# Design review of an antibody Fv against a TfoX family protein

The Fv covered a mostly helical surface on a TfoX family protein from Sphingobacteriaceae. At its centre lay a helix that mixed lysines and acidic residues with a tyrosine and aliphatic side chains, flanked by a polar loop and a glutamate-bearing helix.

Target sequence: MKRMYDLQMADRIRELLVDHEDVIEKMMFNGLCFMVDDKMLICVTNDDLLCRIGEASAAEELGKGTCRQMIMRGRASKHFVYVPIEAAAHEKDLKYWVGLCLNFNPQAESSKRNK

Starting design: VH: QVQLQESGPGLVAPSQSLSITCTVSGFSLTSYNINWVRQPPGKGLEWLGMIYSGGTTTYNSALKSRLSISKDNSKSQVFLKMNSLHTDDTARYYCARDEYMNMAYWGQGTTVTVSS VL: DIVLTQSPASLSASVGETVTITCRASGNILFNLAWYQQKQGKSPQLLVYYADLLEDGVPSRFSGSGSGTQYSLKINSLQPDDFGSYYCQHSFPPKTFGGGTKLEIK

Backbone model:
């Protein structure tokens, strides 16, 4: 079985974003990533949500112990955190994490076309 | 069990500063964000700002230059300061505990009148 | 900042009726909207959060719906205790409130 991400969680996130015009799904970060306005919003792996919530929210949530740092090539990301999928089992918890991602997304650096 | 109570000066002159204290009980300020909201007489609610459990603050964009929110976790107190008062700042001032970015618990509010 | 426009500004209805209050957002806020009730002389109380989730202890005759830029609060079978003001709110910072809807019960 070559399952790369939690299919049910992906469906739940897809439903939350259904009224957004500009959602693209890409395989990235060992999972399925939802791109909003050409910017990574949230990714679903088999075990975690990778949430792009920005520096202020990441510091706050890490301080609460509700998520884990994303380490990339030995460096901690300032904007990204990992949240166990079980921590978003209830709809209010999933909406909280997706809401943090949505709130940051306008400030996020977009993928810009550069050939 | 969860309680918030605002305490303020009642009457303040224009151009002076307002200081209001929110005293909380039944929870720790290190675990919850606290919002400030005001309501002028006969009017609607206006969000002023929030202090995160970790101490970071965010403010209403229109009032940001006049507002300061701080806290003392050990005293279970959150402080609102507003400078350069106008008569339009007359309102009932509330603090409220944030849960999942929603204000589930509110204080009773304290009335501040800005008048000569 | 998100601007929320509520309608109607005021509303009269009889006990037992069903009413709907609406809230329009100036930009897409998806599910980041809450509803508060404020009875005369009292502090606001949270009714609905994340557009359609009912706060614990709130009667099931209250319901929220909507997404994107259009949201509604529906109150089935109005009770005498339901009169007061209702506010929608964009729940993530910078937070903003709608202008309110005053509900009077005859």

All structures here were predicted, and the outcomes were computed from their interfaces rather than measured. Numbering is sequential along each chain. Binder residues carry the prefix VH or VL, and unprefixed residues belong to the target.

In the starting model, VH Y100 and VL Y50 lay against K92 and Y96 on the central helix, while VL D52 formed a salt bridge with K95. VL F31 occupied a hydrophobic patch around L16 and V98, and CDR-H2 gathered around E60.

Design 1. VH G54L in CDR-H2, VL N32L in CDR-L1 and VL F92L in CDR-L3 together ranked higher than the start. VH L54 exchanged a backbone hydrogen bond to E60 for packing against A59 and E60, and VL L32 settled against L102, which the asparagine had only grazed. VL L92 kept contact with N103 but gave up G99 and L100, which VH M101 now covered. Better-distributed hydrophobic packing may explain the gain. All three substitutions were carried forward.

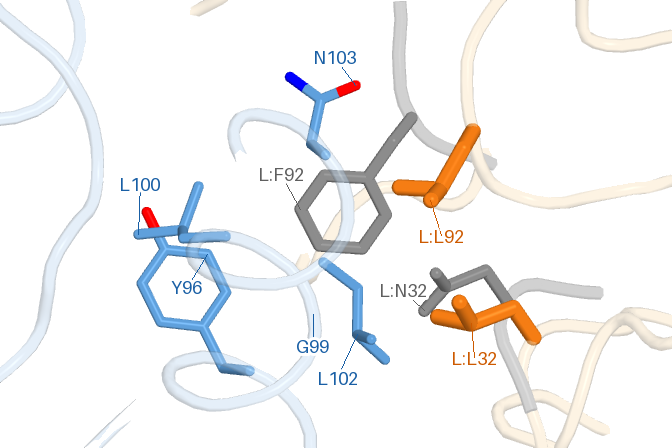
VL F92L and VL N32L beside target G99, L100, L102 and N103, with old side chains in gray, new ones in orange and target residues in blue. Only one of the repeated predictions is pictured each time, with dashes for its possible hydrogen bonds; the description keeps to bonds found in a majority of the models.

Design 2. VH S31Q in CDR-H1, VH Y100D in CDR-H3 and the framework substitution VL Y49D were predicted to be deleterious relative to design 1. VL D49 and VL E55 gained salt bridges to K92, while VH Q31 stayed peripheral. VH D100 still touched Y96 but lost the tyrosine's packing against K92 and D93 and its hydrogen bond to D93. The new charge pairs probably could not repay the lost aromatic packing.

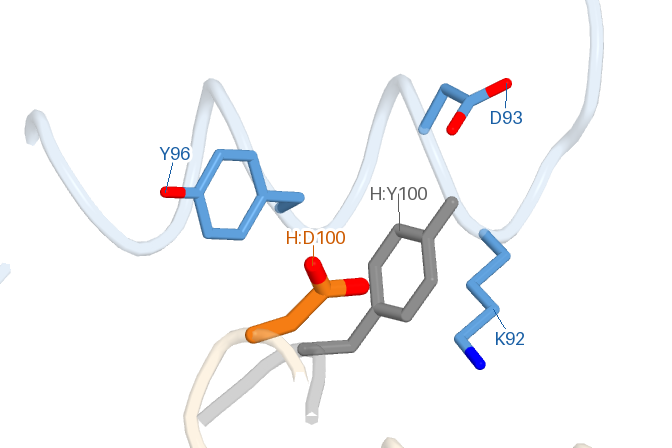
VH Y100D with target K92, D93 and Y96.

Design 3. With VH L54F, VL L30R in CDR-L1 and VL Y50D in CDR-L2, predicted affinity fell sharply. No reliable pose emerged, so only the old contacts offered clues. VL Y50 had spanned K92, K95 and Y96, VL L30 had touched D19 and L102, and VH L54 had met A59 and E60. Putting charges at two packing positions may have been costly, even with opposite charges nearby.

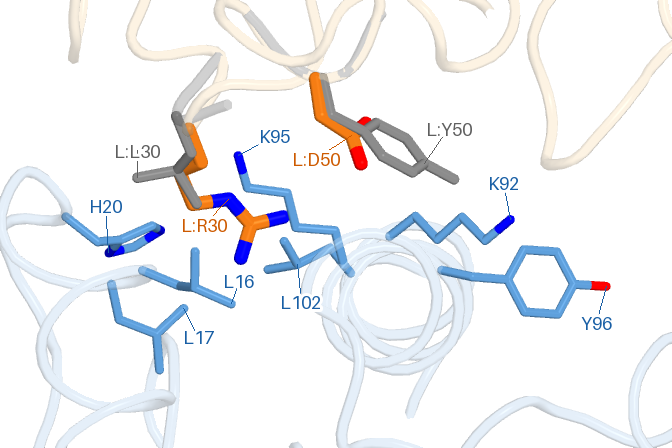
VL L30R and VL Y50D laid onto the earlier pose, near target H20, K92, K95, Y96 and L102.

Design 4. VH Y100W with VL L53S in CDR-L2 ranked far lower than design 1. The complex could not be modelled with confidence. Tryptophan is bulkier than tyrosine and lacks its hydroxyl, so it may have disturbed the fit at D93, while serine offered little to replace the leucine's packing against K92.

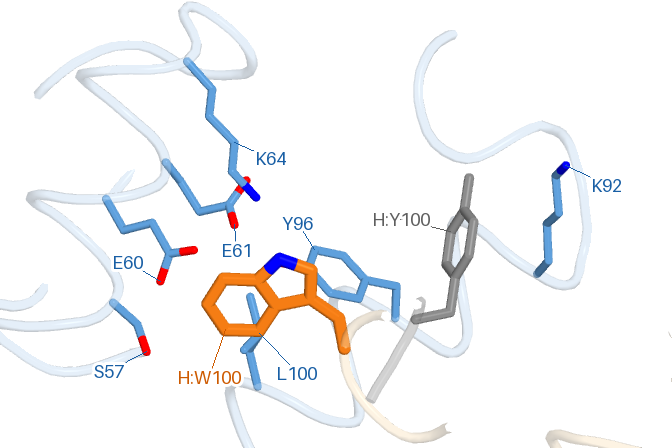
VH Y100W laid onto the earlier pose, among target E60, K92, Y96 and L100.

Design 5. VL Y50D, combined with VL L92F and VL P93T in CDR-L3, was predicted to bind much worse. Its placement on the target was uncertain. VL L92 had rested against N103, which VL P93 only brushed, although the proline may have shaped the loop. As in design 3, losing the VL Y50 ring was a plausible cause, but neither design isolated it.

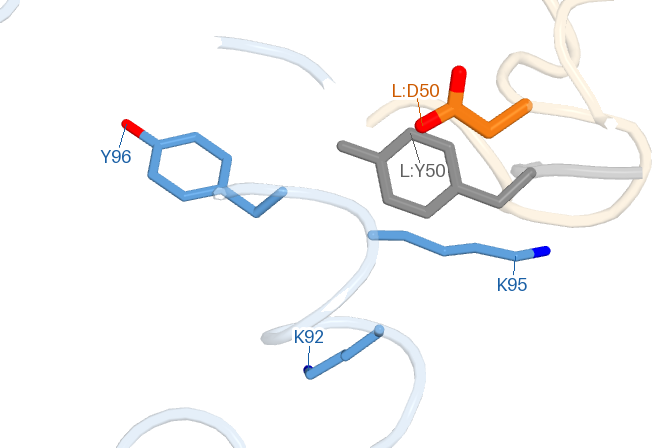
VL Y50D with target K92, K95 and Y96.

Design 6. The reversions VL L32N and VL L92F underperformed design 1 in silico. VL N32 lost the close packing against L102, and VL F92 reclaimed G99 and L100 as VH M101 lost them. Because VH L54 remained, this comparison supported the two VL leucines as a pair, without separating their contributions.

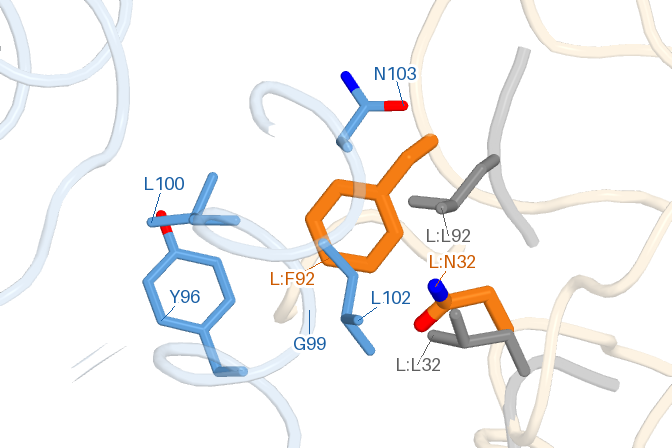
VL L92F and VL L32N beside target G99, L100, L102 and N103.

Design 7. With VH S53G in CDR-H2 and VL L30T, predicted affinity rose above that of design 1. VL T30 kept the L102 contact and traded packing against D19 for a hydrogen bond to H20, a reasonable role for threonine at a boundary between polar and hydrophobic surface. The serine's hydrogen bond to E60 gave way to backbone bonds from VH G53 and VH L54, perhaps because glycine let the loop adjust. Either substitution could have driven the gain, and both were kept in what became the best design so far.

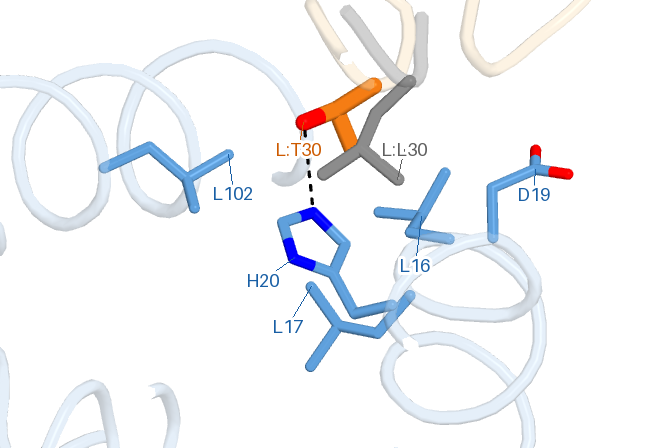
VL L30T with target L16, L17, D19, H20 and L102.

Design 8. VL L32F and VL L92I were predicted to be strongly deleterious against design 7. VL F32 touched G99 but lost L102, while VL I92 still met N103. Further away, VH Y100 lost its packing against D93, VL F31 against V98 and VL Y49 against K92. This spread of losses suggested that the larger ring or the altered branching had shifted the Fv on the helix.

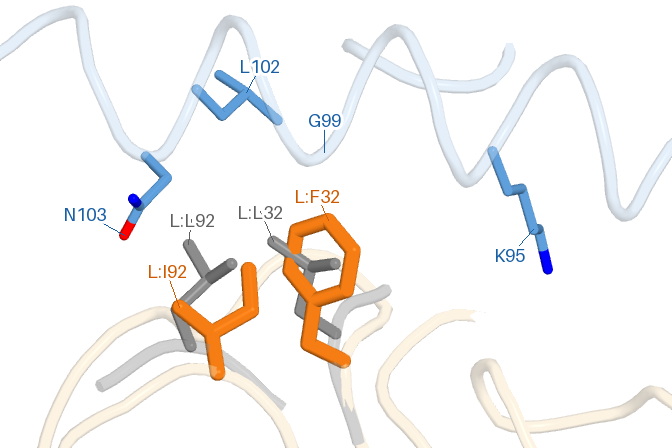
VL L32F and VL L92I beside target K95, G99, L102 and N103.

Design 9. VH T30D in CDR-H1 with VL Y50R ranked far below the best design so far. The model gave no dependable binding geometry. Charge repulsion was a possible explanation at both sites, since arginine replaced a ring lying against K92 and K95, and aspartate replaced a threonine at the fringe of E60.

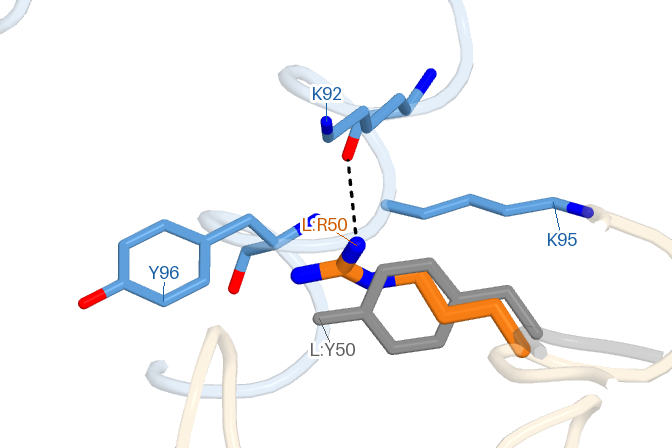
VL Y50R with target K92, K95 and Y96.

Design 10. VL Y50H with VL L53V was predicted to be neutral. VL H50 retained the packing and backbone hydrogen bond at K95 but lost K92 and Y96, and VL V53 kept K92 but lost E91. VH Y32 and VH Y52 gained contacts, possibly offsetting these losses and others at E60 and G99. A smaller ring thus seemed tolerable in this combination, but design 7 remained the parent.

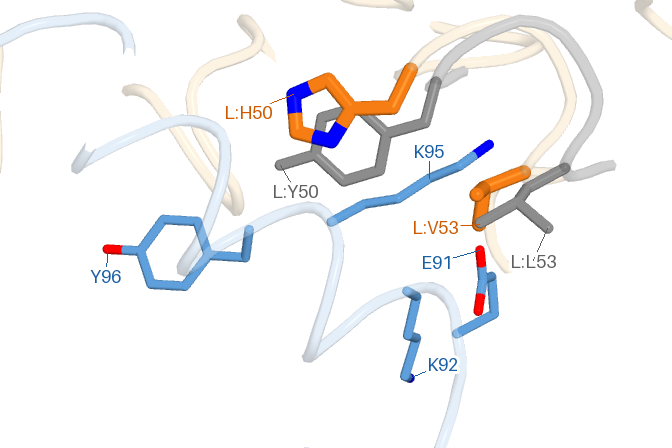
VL Y50H and VL L53V beside target E91, K92, K95 and Y96.

Design 11. VH G53F with VL F31L in CDR-L1 underperformed by a wide margin in silico. No trustworthy pose was available to show why. A phenyl ring may have crowded the spot where the glycine backbone bonded to E60, and leucine may have underfilled the site of VL F31 against L16, K95 and V98.

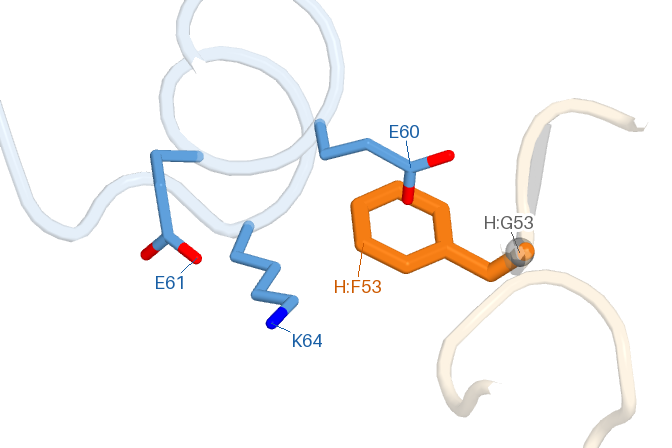
VH G53F laid onto the earlier pose, near target E60, E61 and K64.

Design 12. VL F31D, VL Y49D and VL L53R were together predicted to bind far worse. The new contacts could not be assigned reliably. Aspartate would be costly to bury against L16 and V98, and arginine replaced a leucine that lay beside K92 as well as E91. VL D49 had paired with K92 in design 2, but that design had also ranked lower.

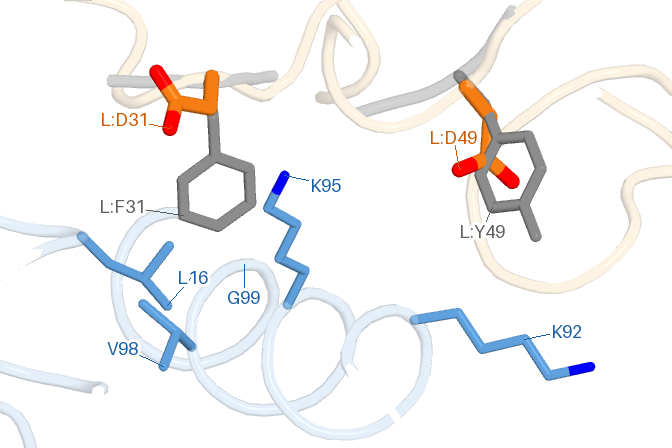
VL F31D and VL Y49D laid onto the earlier pose, near target L16, K92, K95 and V98.

Design 13. VH S31G, with VH Y52M and VH T58Y in CDR-H2, left predicted affinity about unchanged. VH M52 lay against E60 as the tyrosine had, VH G31 remained at the fringe of K64, and VH Y58 came just within reach of N103. VH T56 gained a contact with A56. This edge of the interface appeared permissive, and none of the substitutions was retained.

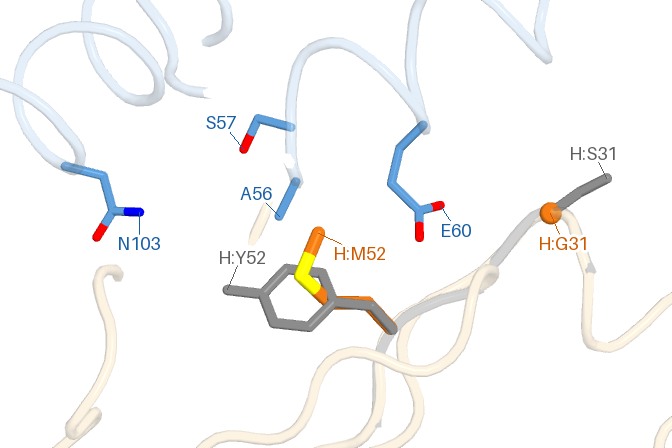
VH Y52M and VH S31G with target A56, S57, E60 and N103.

Design 14. VH G53S, VL F31L and VL Y49L ranked much lower than design 7. The pose was unresolved. Serine at VH 53 had been compatible with a defined interface earlier, so suspicion fell more on the loss of the two rings, VL F31 from the L16 and V98 patch and VL Y49 from K92.

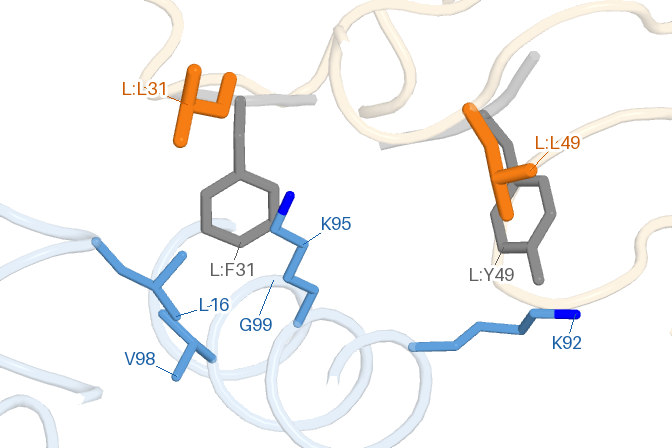
VL F31L and VL Y49L beside target L16, K92, K95 and V98.

Design 15. With VL T30I and VL F31H, predicted affinity fell steeply. VL I30 touched H20 and L102 but lacked the hydrogen bond to H20. VL H31 kept only K95, leaving L16 and V98, and VL Y49 lost K92. The smaller, more polar ring seemed a poor match for the hydrophobic patch, though the missing hydrogen bond may also have mattered.

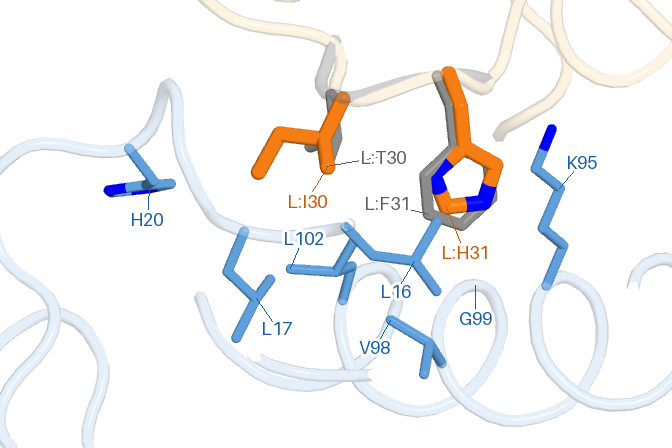
VL T30I and VL F31H with target L16, H20, K95, V98 and L102.

Design 7 was the best overall, ranking far above the start with a confidently predicted interface. It carried VH S53G, VH G54L, VL L30T, VL N32L and VL F92L.

Final design: VH: QVQLQESGPGLVAPSQSLSITCTVSGFSLTSYNINWVRQPPGKGLEWLGMIYGLGTTTYNSALKSRLSISKDNSKSQVFLKMNSLHTDDTARYYCARDEYMNMAYWGQGTTVTVSS VL: DIVLTQSPASLSASVGETVTITCRASGNITFLLAWYQQKQGKSPQLLVYYADLLEDGVPSRFSGSGSGTQYSLKINSLQPDDFGSYYCQHSLPPKTFGGGTKLEIK

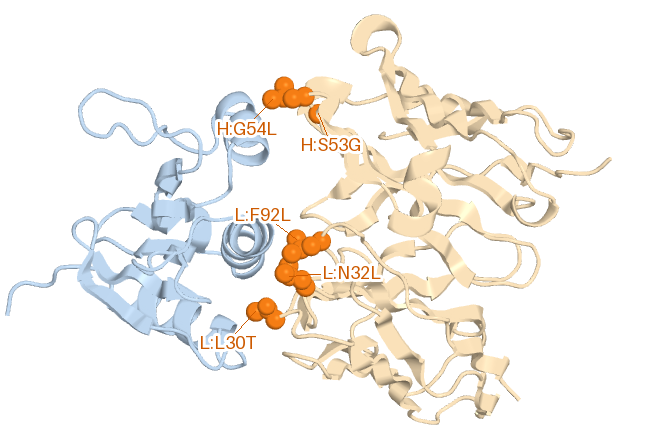
The final complex, with the target in pale blue, the binder in pale orange and side chains that differ from the start as orange spheres.

Because substitutions always came in groups, preferences at single positions remained inferences. The predictions favored aromatic rings along the central helix: phenylalanine at VL 31 against L16 and V98, tyrosine at VH 100 against K92, D93 and Y96, and tyrosine or possibly histidine at VL 50 against K95. Around these, they favored leucines at VL 32 and VL 92, with VH M101 covering G99 and L100. At the flanks they favored threonine at VL 30 for H20, and glycine followed by leucine at VH 53 and VH 54 for E60. The salt bridge from VL D52 to K95 was present at both start and finish but was never tested.

The predictions disfavored combinations that put charges in place of packing residues, removed the ring at VL 49, shrank VL F31, or added bulk at VH 53, VH 100 or VL 32. Despite its many charges, this surface appeared to reward well-sized packing side chains more than additional salt bridges.